# Minibinder design against a Turneriella parva response regulator receiver protein

Target sequence (possibly one domain of the protein): MIVHGYRSSFMRPVHLVGEKHVTALAKPQGEPMKLMIVDDSSIMRKAIEKYLAGAGIEIVGTAGDGKQAVELFKTTLPDVVTLDITMPEMDGLQCLEELLKIKPDVKVMVVSALKDEATALEALKKGARSFLGKPFTPESIKEAFDQVVAD

Starting minibinder: MSEASLRRIYASMREYLRQQGMDPAADIAEFDRGFAEIMASDESVERKFRRLIRLFRRFRRILERKRQ

Folding the sequences together gives this model.
Amino acid sequence: MIVHGYRSSFMRPVHLVGEKHVTALAKPQGEPMKLMIVDDSSIMRKAIEKYLAGAGIEIVGTAGDGKQAVELFKTTLPDVVTLDITMPEMDGLQCLEELLKIKPDVKVMVVSALKDEATALEALKKGARSFLGKPFTPESIKEAFDQVVAD
Amino acid sequence: MSEASLRRIYASMREYLRQQGMDPAADIAEFDRGFAEIMASDESVERKFRRLIRLFRRFRRILERKRQ
């Protein structure tokens, strides 16, 4: 899936490019997609950074809790946020709502430690663009990210 | 995640759209057809779920435009 528009090796070209050589860079040239990562696990934050690195993505910050996330969001105004809604001591759904109030077009990808279908549905009803269960693979989060960006 | 989980999520999405005033004879029926197409595919449950999310978002946008 992720490779349909970027399988430059399948396209010609390249020339990698015709007009749409790298759809991982959905934005016009010269402006990377700004990503913020919210998860209370430093290991998970680093994993997500690693998995999503290098596709015209600028990681503008990471946050370990929702209050920190909201404050960082106000100054960085990212295009995409990965948000762990199962962080302890934090209502992740409240954080989701706060981010969307600040920037209604932000694309929030929700992650959850688990088979929490009710919480997933609430996130989607509140405007989350994606839901991804932990554990995830590099491929699954990349596919979800590319789909969210291309939409 | 399982296909049973997808069906439960779909049912809840459908009820949400209805509660928000979406036309059952036109738009809800089209949402149902979209879900049926997704479930008929041979894709993984994760890809089906991502498609369901995109489908749901499309119909939420229809609701938002009608409230203009």
């Amino acid at each position: 899936m992720i490779v349909h528009g970027y399988r430059s090796s399948f396209m010609r070209p390249v020339h990698l490019v015709g007009e749409k050589h790298v759809t991982a860079l959905a934005k016009p040239q010269g402006e990377p997609m700004k990503l913020m990562i919210v998860d209370d696990s430093s290991i998970m934050r680093k994993a997500i950074e690693k998995y999503l690195a290098g596709a015209g993505i600028e990681i503008v910050g990471t946050a370990g809790d929702g209050k920190q996330a909201v404050e960082l969001f106000k100054t960085t105004l990212p295009d995409v946020v990965t948000l762990d809604i199962t962080m302890p001591e934090m209502d992740g759904l409240q954080c989701l709502e706060e981010l969307l109030k600040i920037k209604p077009d932000v694309k929030v990808m929700v992650v959850s430690a688990l088979k929490d279908e009710a919480t997933a549905l609430e996130a989607l009803k509140k405007g989350a663009r994606s839901f991804l269960g932990k554990p995830f693979t590099p491929e699954s989060i990349k596919e979800a990210f590319d789909q969210v960006v291309a939409d | 995640m399982s296909e049973a989980s997808l069906r439960r999520i779909y049912a809840s999405m459908r009820e949400y759209l209805r509660q928000q005033g979406m036309d059952p004879a036109a738009d809800i029926a089209e949402f149902d057809r979209g879900f049926a197409e997704i479930m008929a595919s041979d894709e993984s449950v994760e890809r089906k779920f991502r498609r369901l999310i995109r489908l749901f978002r499309r119909f939420r946008r229809i609701l938002e435009r009608k409230r203009q």

All structures and binding outcomes here were predicted by computation, and none was measured in an experiment.

## Binder helix 3 and its surroundings

The first design, D27E/R50Q, ranked better than the start and became the parent sequence. On binder helix 3, Arg50 had formed a salt bridge with target Glu143. Gln50 gave this up for a hydrogen bond to Ser130, on a target strand, while staying against target Ala144. Binder position 27, on helix 2, made no lasting contact with either side chain. The new amide was therefore the likelier contributor, although the two substitutions were not separated.

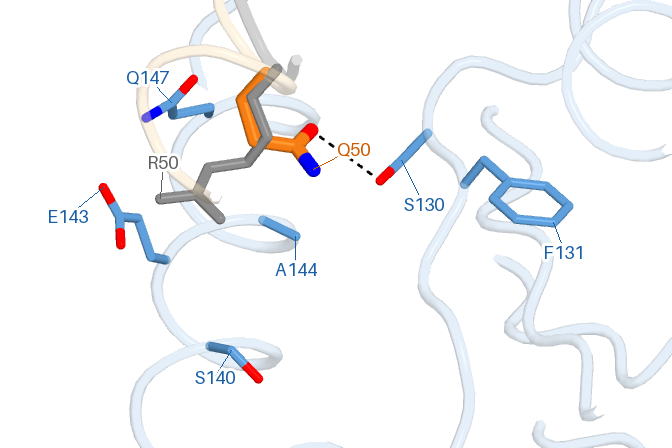
R50Q, with the old side chain in gray, the new one in orange and target residues in blue, including Ser130, Glu143 and Ala144. Only one of the repeated predictions is pictured each time, with dashes for its possible hydrogen bonds; only those that persist from model to model count as bonds in the text.

I53K/R60P ranked worse and was dropped. Binder Ile53 had rested on target Leu124 and Ser130, while Arg60 had grazed target Leu124, Lys125 and Gly127. The binder now docked differently, with Lys53 against target Leu121 and paired with Glu122, and Pro60 against target Glu117. Either a charge at a nonpolar contact or a proline within helix 3 could have upset the earlier arrangement.

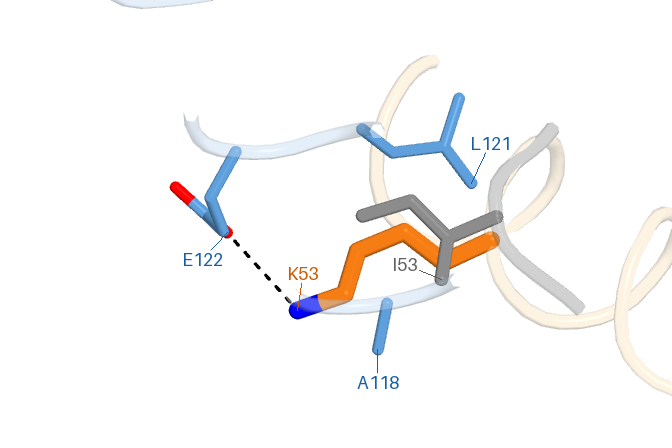
I53K near target Ala118, Leu121 and Glu122, with the old binder laid onto the new pose.

S5G/E15R/M22D/R60N also gave a poorer predicted binder. In the parent sequence, Ser5 had hydrogen bonded to target Glu117 and Arg60 had lightly touched the target, whereas Glu15 and Met22 had no stable contacts. The new design could not be placed reliably on the target, so the cause remained unclear.

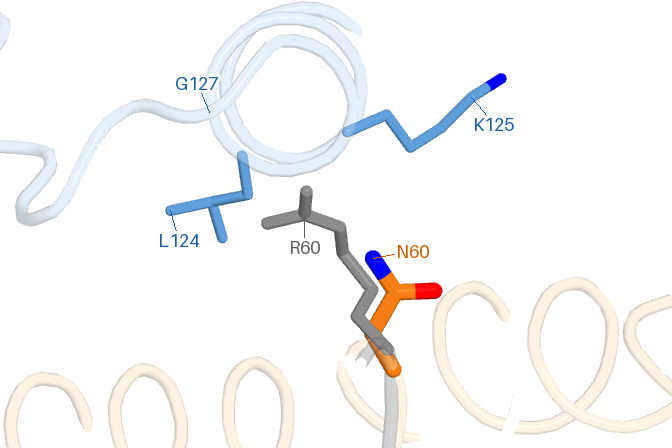
R60N beside target Leu124, Lys125 and Gly127.

With I53Y/R57Q, the design ranked far worse, and no dependable docking emerged. Tyrosine may have been too bulky for the place of binder Ile53 against target Leu124 and Ser130. Binder Arg57, despite lying against the like-charged target Arg129, had made a salt bridge to target Asp151 that neutral glutamine could not reproduce.

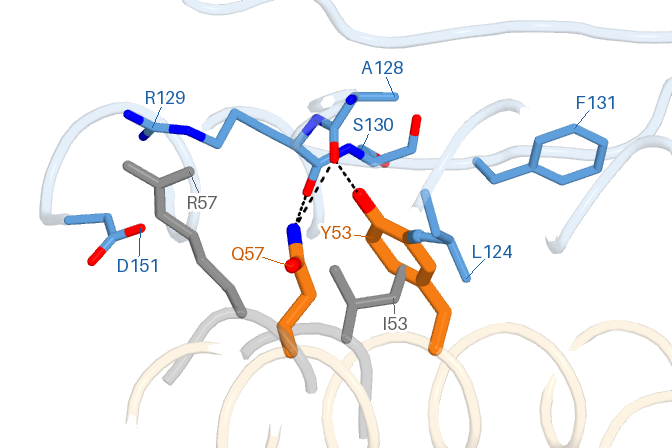
I53Y/R57Q among target residues including Leu124, Arg129, Ser130 and Asp151.

Y16H/R57K was likewise a far poorer predicted binder, and its placement was uncertain. On binder helix 1, Tyr16 had leaned on target Lys125, a contact that the smaller histidine might not preserve. Lysine kept the charge at binder position 57 but lacked the reach and flat guanidinium group of arginine. Either loss could have mattered.

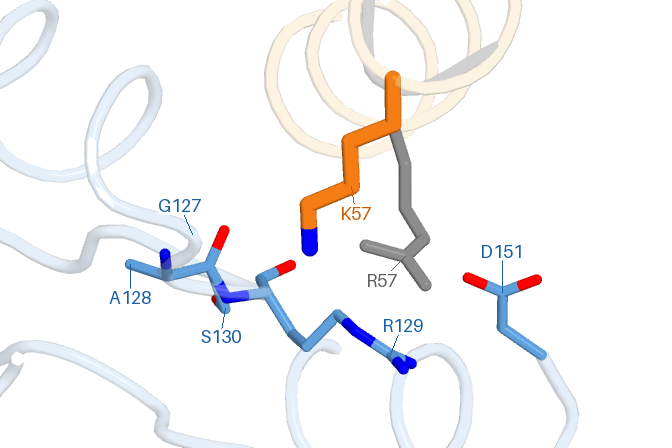
R57K near target Arg129, Ser130 and Asp151, with the variant laid onto the earlier design's pose.

Q50P/R57K ranked far worse too, leaving D27E/R50Q as the parent sequence. The model again found no convincing complex. Proline removed the amide that binder Gln50 had offered to target Ser130 and probably distorted helix 3, so the effect of R57K itself remained unresolved.

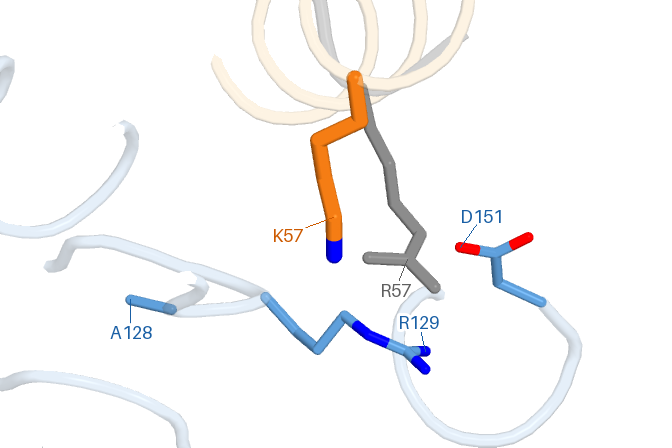
R57K near target Ala128, Arg129 and Asp151, with the variant superimposed on the earlier design's pose.

## The patches around target Glu117 and Glu143

I9F/E46N ranked better, and both substitutions were carried forward. On helix 1, binder Ile9 had contacted only target Glu117, whereas the larger Phe9 ring also covered Asp116 and Ala120. On helix 3, binder Glu46 had merely brushed target Leu132 and Ser140. Asn46 settled against Ser140 and hydrogen bonded to its backbone and to target Glu143, plausibly because a neutral amide suited this acidic neighborhood better than a carboxylate.

Elsewhere, binder Arg60 gained hydrogen bonds to the backbone of target Leu124 and Lys125, while binder Ser5 lost its bond to target Glu117. With both patches changing, neither substitution could take sole credit.

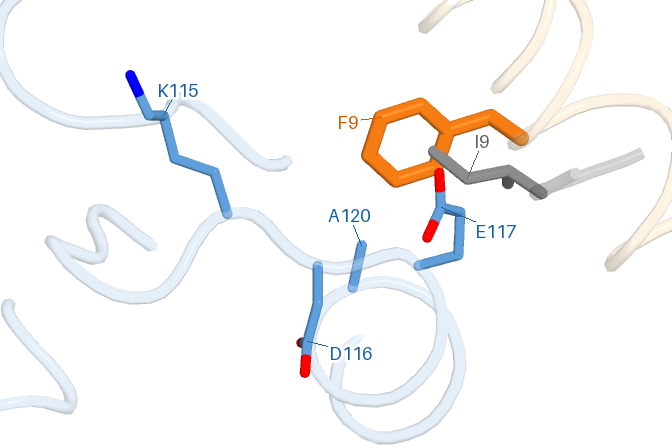
I9F beside target Lys115, Asp116, Glu117 and Ala120.

F9L/S12E produced a poorer predicted binder and was not kept. Binder Leu9 still touched target Glu117 but no longer reached Asp116 or Ala120, much like the original isoleucine. Binder Glu12, like serine before it, only skimmed target Glu117 and Leu121. Reduced packing and a negative charge near Glu117 were both plausible costs.

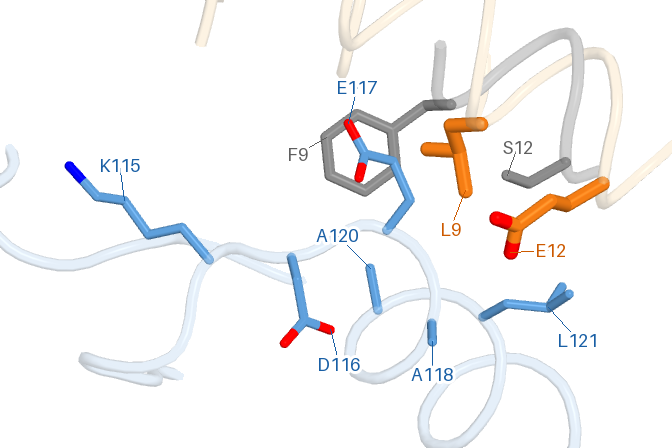
F9L/S12E facing target residues including Asp116, Glu117, Ala120 and Leu121.

S12R/P24T ranked better and became the parent sequence. Binder Arg12 lay against target Glu117 and Ala118, giving fuller contact than serine had, although binder Phe9 slipped off target Asp116. A long, positive side chain probably suited this acidic patch, even though Arg12 showed no salt bridge. Binder position 24, in a loop, had no steady contact before or after.

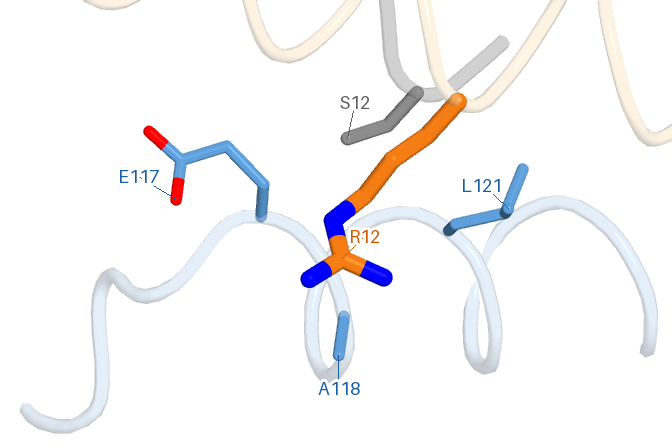
S12R beside target Glu117, Ala118 and Leu121.

R47K/F56L left the ranking about level, so the parent sequence stayed. Binder Lys47 still touched target Glu143 but lacked the salt bridge of Arg47. Binder Leu56 kept the contact of Phe56 with target Leu124 and lost the one with Leu121. Meanwhile, binder Phe9 picked up both leucines, which may have offset the losses.

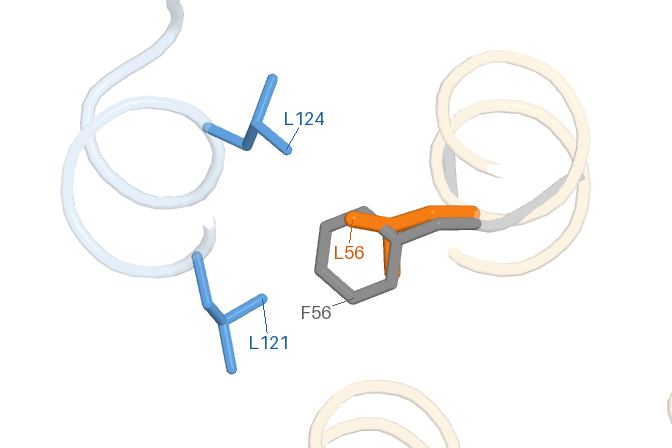
F56L opposite target Leu121 and Leu124.

R12S/E15D/N46E/Q50R, which restored three starting residues, ranked worse and was discarded. Binder Ser12 lost the packing against target Glu117 and Ala118, and binder Glu46 lost the hydrogen bonds to target Ser140 and Glu143. Binder Arg50 regained its salt bridge to Glu143 but gave up bonds to target Ser130 and the Phe131 backbone. Binder position 15 stayed out of steady contact. The recovered salt bridge was apparently too little to make up for the combined losses.

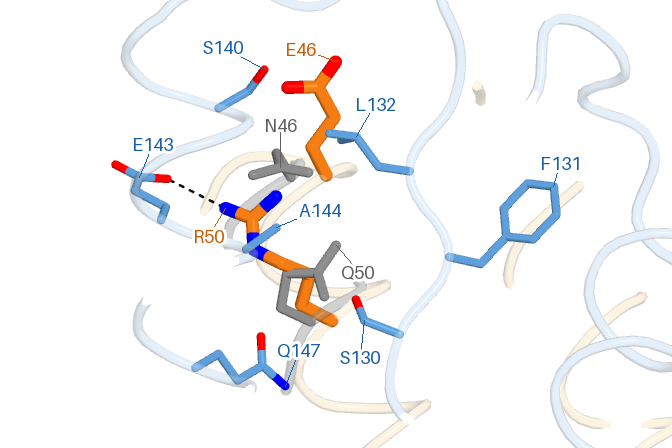
N46E/Q50R among target residues including Ser130, Phe131, Ser140 and Glu143.

## The target's strand and C-terminal helix

R47H/R57Q was a far poorer predicted binder and was set aside. Binder His47 replaced the salt bridge to target Glu143 with hydrogen bonds to Glu143 and Gln147. Binder Gln57 left target Arg129 and Asp151 for the backbone of Leu124 and Ala128. In addition, binder Asn46 lost its hydrogen bonds, and binder Arg60 lost its bond to target Leu124. Every design that replaced Arg57 ranked far worse, which suggested an important role, but each also carried another substitution.

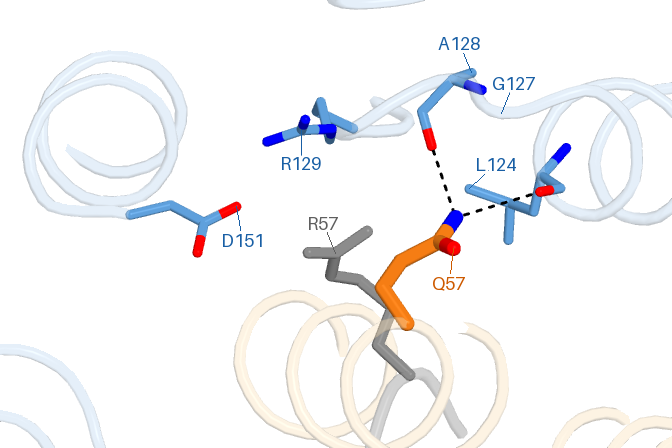
R57Q near target Leu124, Ala128, Arg129 and Asp151.

N46D/R47M ranked worse than the parent sequence, which was retained. Binder Asp46 barely reached target Ser140 and made none of the hydrogen bonds of asparagine, while binder Met47 touched target Glu143 without a salt bridge. Like glutamate at position 46, aspartate lacked a side-chain hydrogen bond donor and may have been repelled by Glu143.

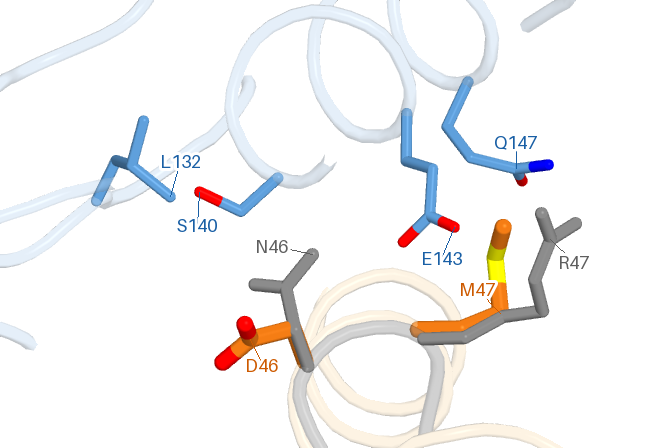
N46D/R47M beside target Leu132, Ser140, Glu143 and Gln147.

The single substitution F49Q gave a better predicted binder and was carried forward. Binder Phe49 had packed against target Phe131, whereas Gln49 hydrogen bonded to the backbone of that strand residue. Binder Phe9 also gained contact with target Leu121 and Leu124. The gain belonged to this substitution, and may have come from satisfying a backbone polar group, from a better seating of helix 1, or from both.

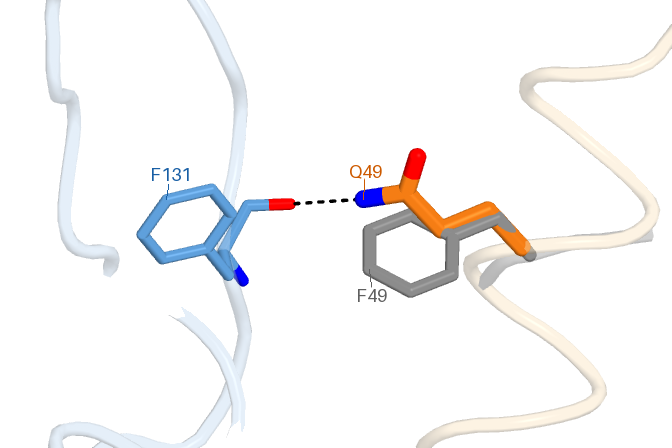
F49Q next to target Phe131.

## The periphery of the interface

Q19T/D42G ranked about the same and was not adopted. Binder positions 19, on helix 1, and 42, in a loop, made no persistent target contact in either form, consistent with the unchanged ranking.

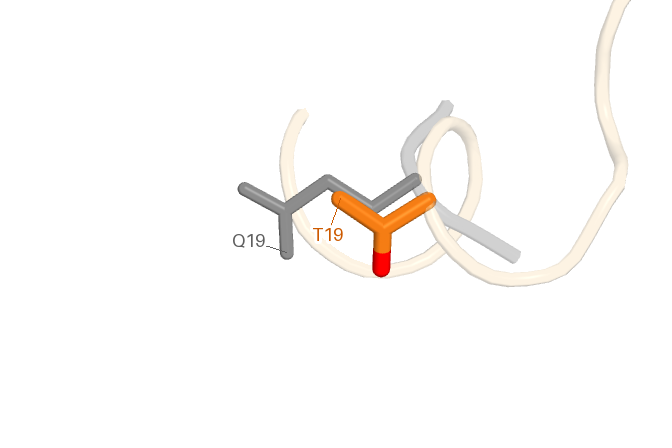
Q19T, with no target residue close enough to be drawn.

A4P/S5G/V45D/F59M ranked better and was kept. Binder Ser5 had regained its hydrogen bond to target Glu117 in the parent sequence, and Gly5 reduced this to a glancing touch. The other substituted positions had no steady contact before or after. Elsewhere, binder Met1 came to rest on target Glu117, and binder Arg54 on target Asp151. The contacts of the substituted residues did not explain the gain, which may have been indirect.

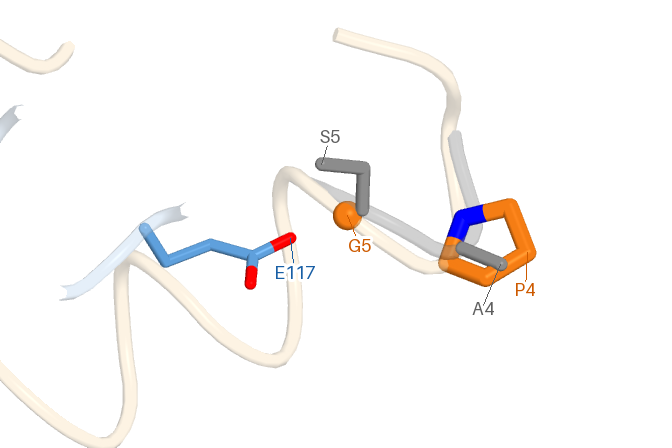
A4P/S5G near target Glu117.

## The interface as a whole

That last design was the best overall. It ranked far better than the start, had a confidently predicted interface, and carried A4P/S5G/I9F/S12R/P24T/D27E/V45D/E46N/F49Q/R50Q/F59M.

Final minibinder: MSEPGLRRFYARMREYLRQQGMDTAAEIAEFDRGFAEIMASDESDNRKQQRLIRLFRRMRRILERKRQ

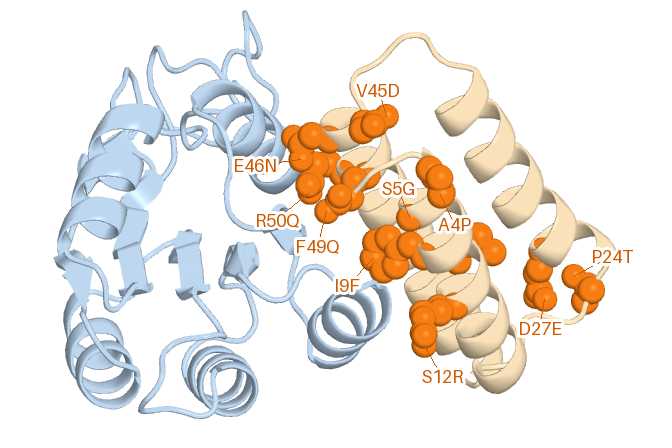
The final complex, with the target in pale blue, the binder in pale orange and side chains that differ from the start as orange spheres.

On binder helix 1, the predictions favored a large aromatic residue at position 9, covering target Glu117, Ala120, Leu121 and Leu124, and a long, positive one at position 12. Binder Arg8, never varied, paired with target Glu117, and binder Tyr16 lay on target Lys125. Binder Ile53 and Phe56 completed the nonpolar packing around target Leu124, with leucine apparently tolerated at position 56.

Early in binder helix 3, the predictions favored neutral amides able to bond to the target's backbone: Asn46 at target Ser140, and Gln49 and Gln50 at target Phe131. Only F49Q was tested alone. Further along, the best designs retained arginines, with Arg54 at target Gln147, Arg57 paired with target Asp151, and Arg60 bonded to the backbone of target Leu124 and Lys125.

The predictions disfavored designs with an acidic residue at binder position 12 or 46, lysine or tyrosine at 53, proline within helix 3, or a replacement for Arg57. Each of these cautions was inferred from substitutions made in combination.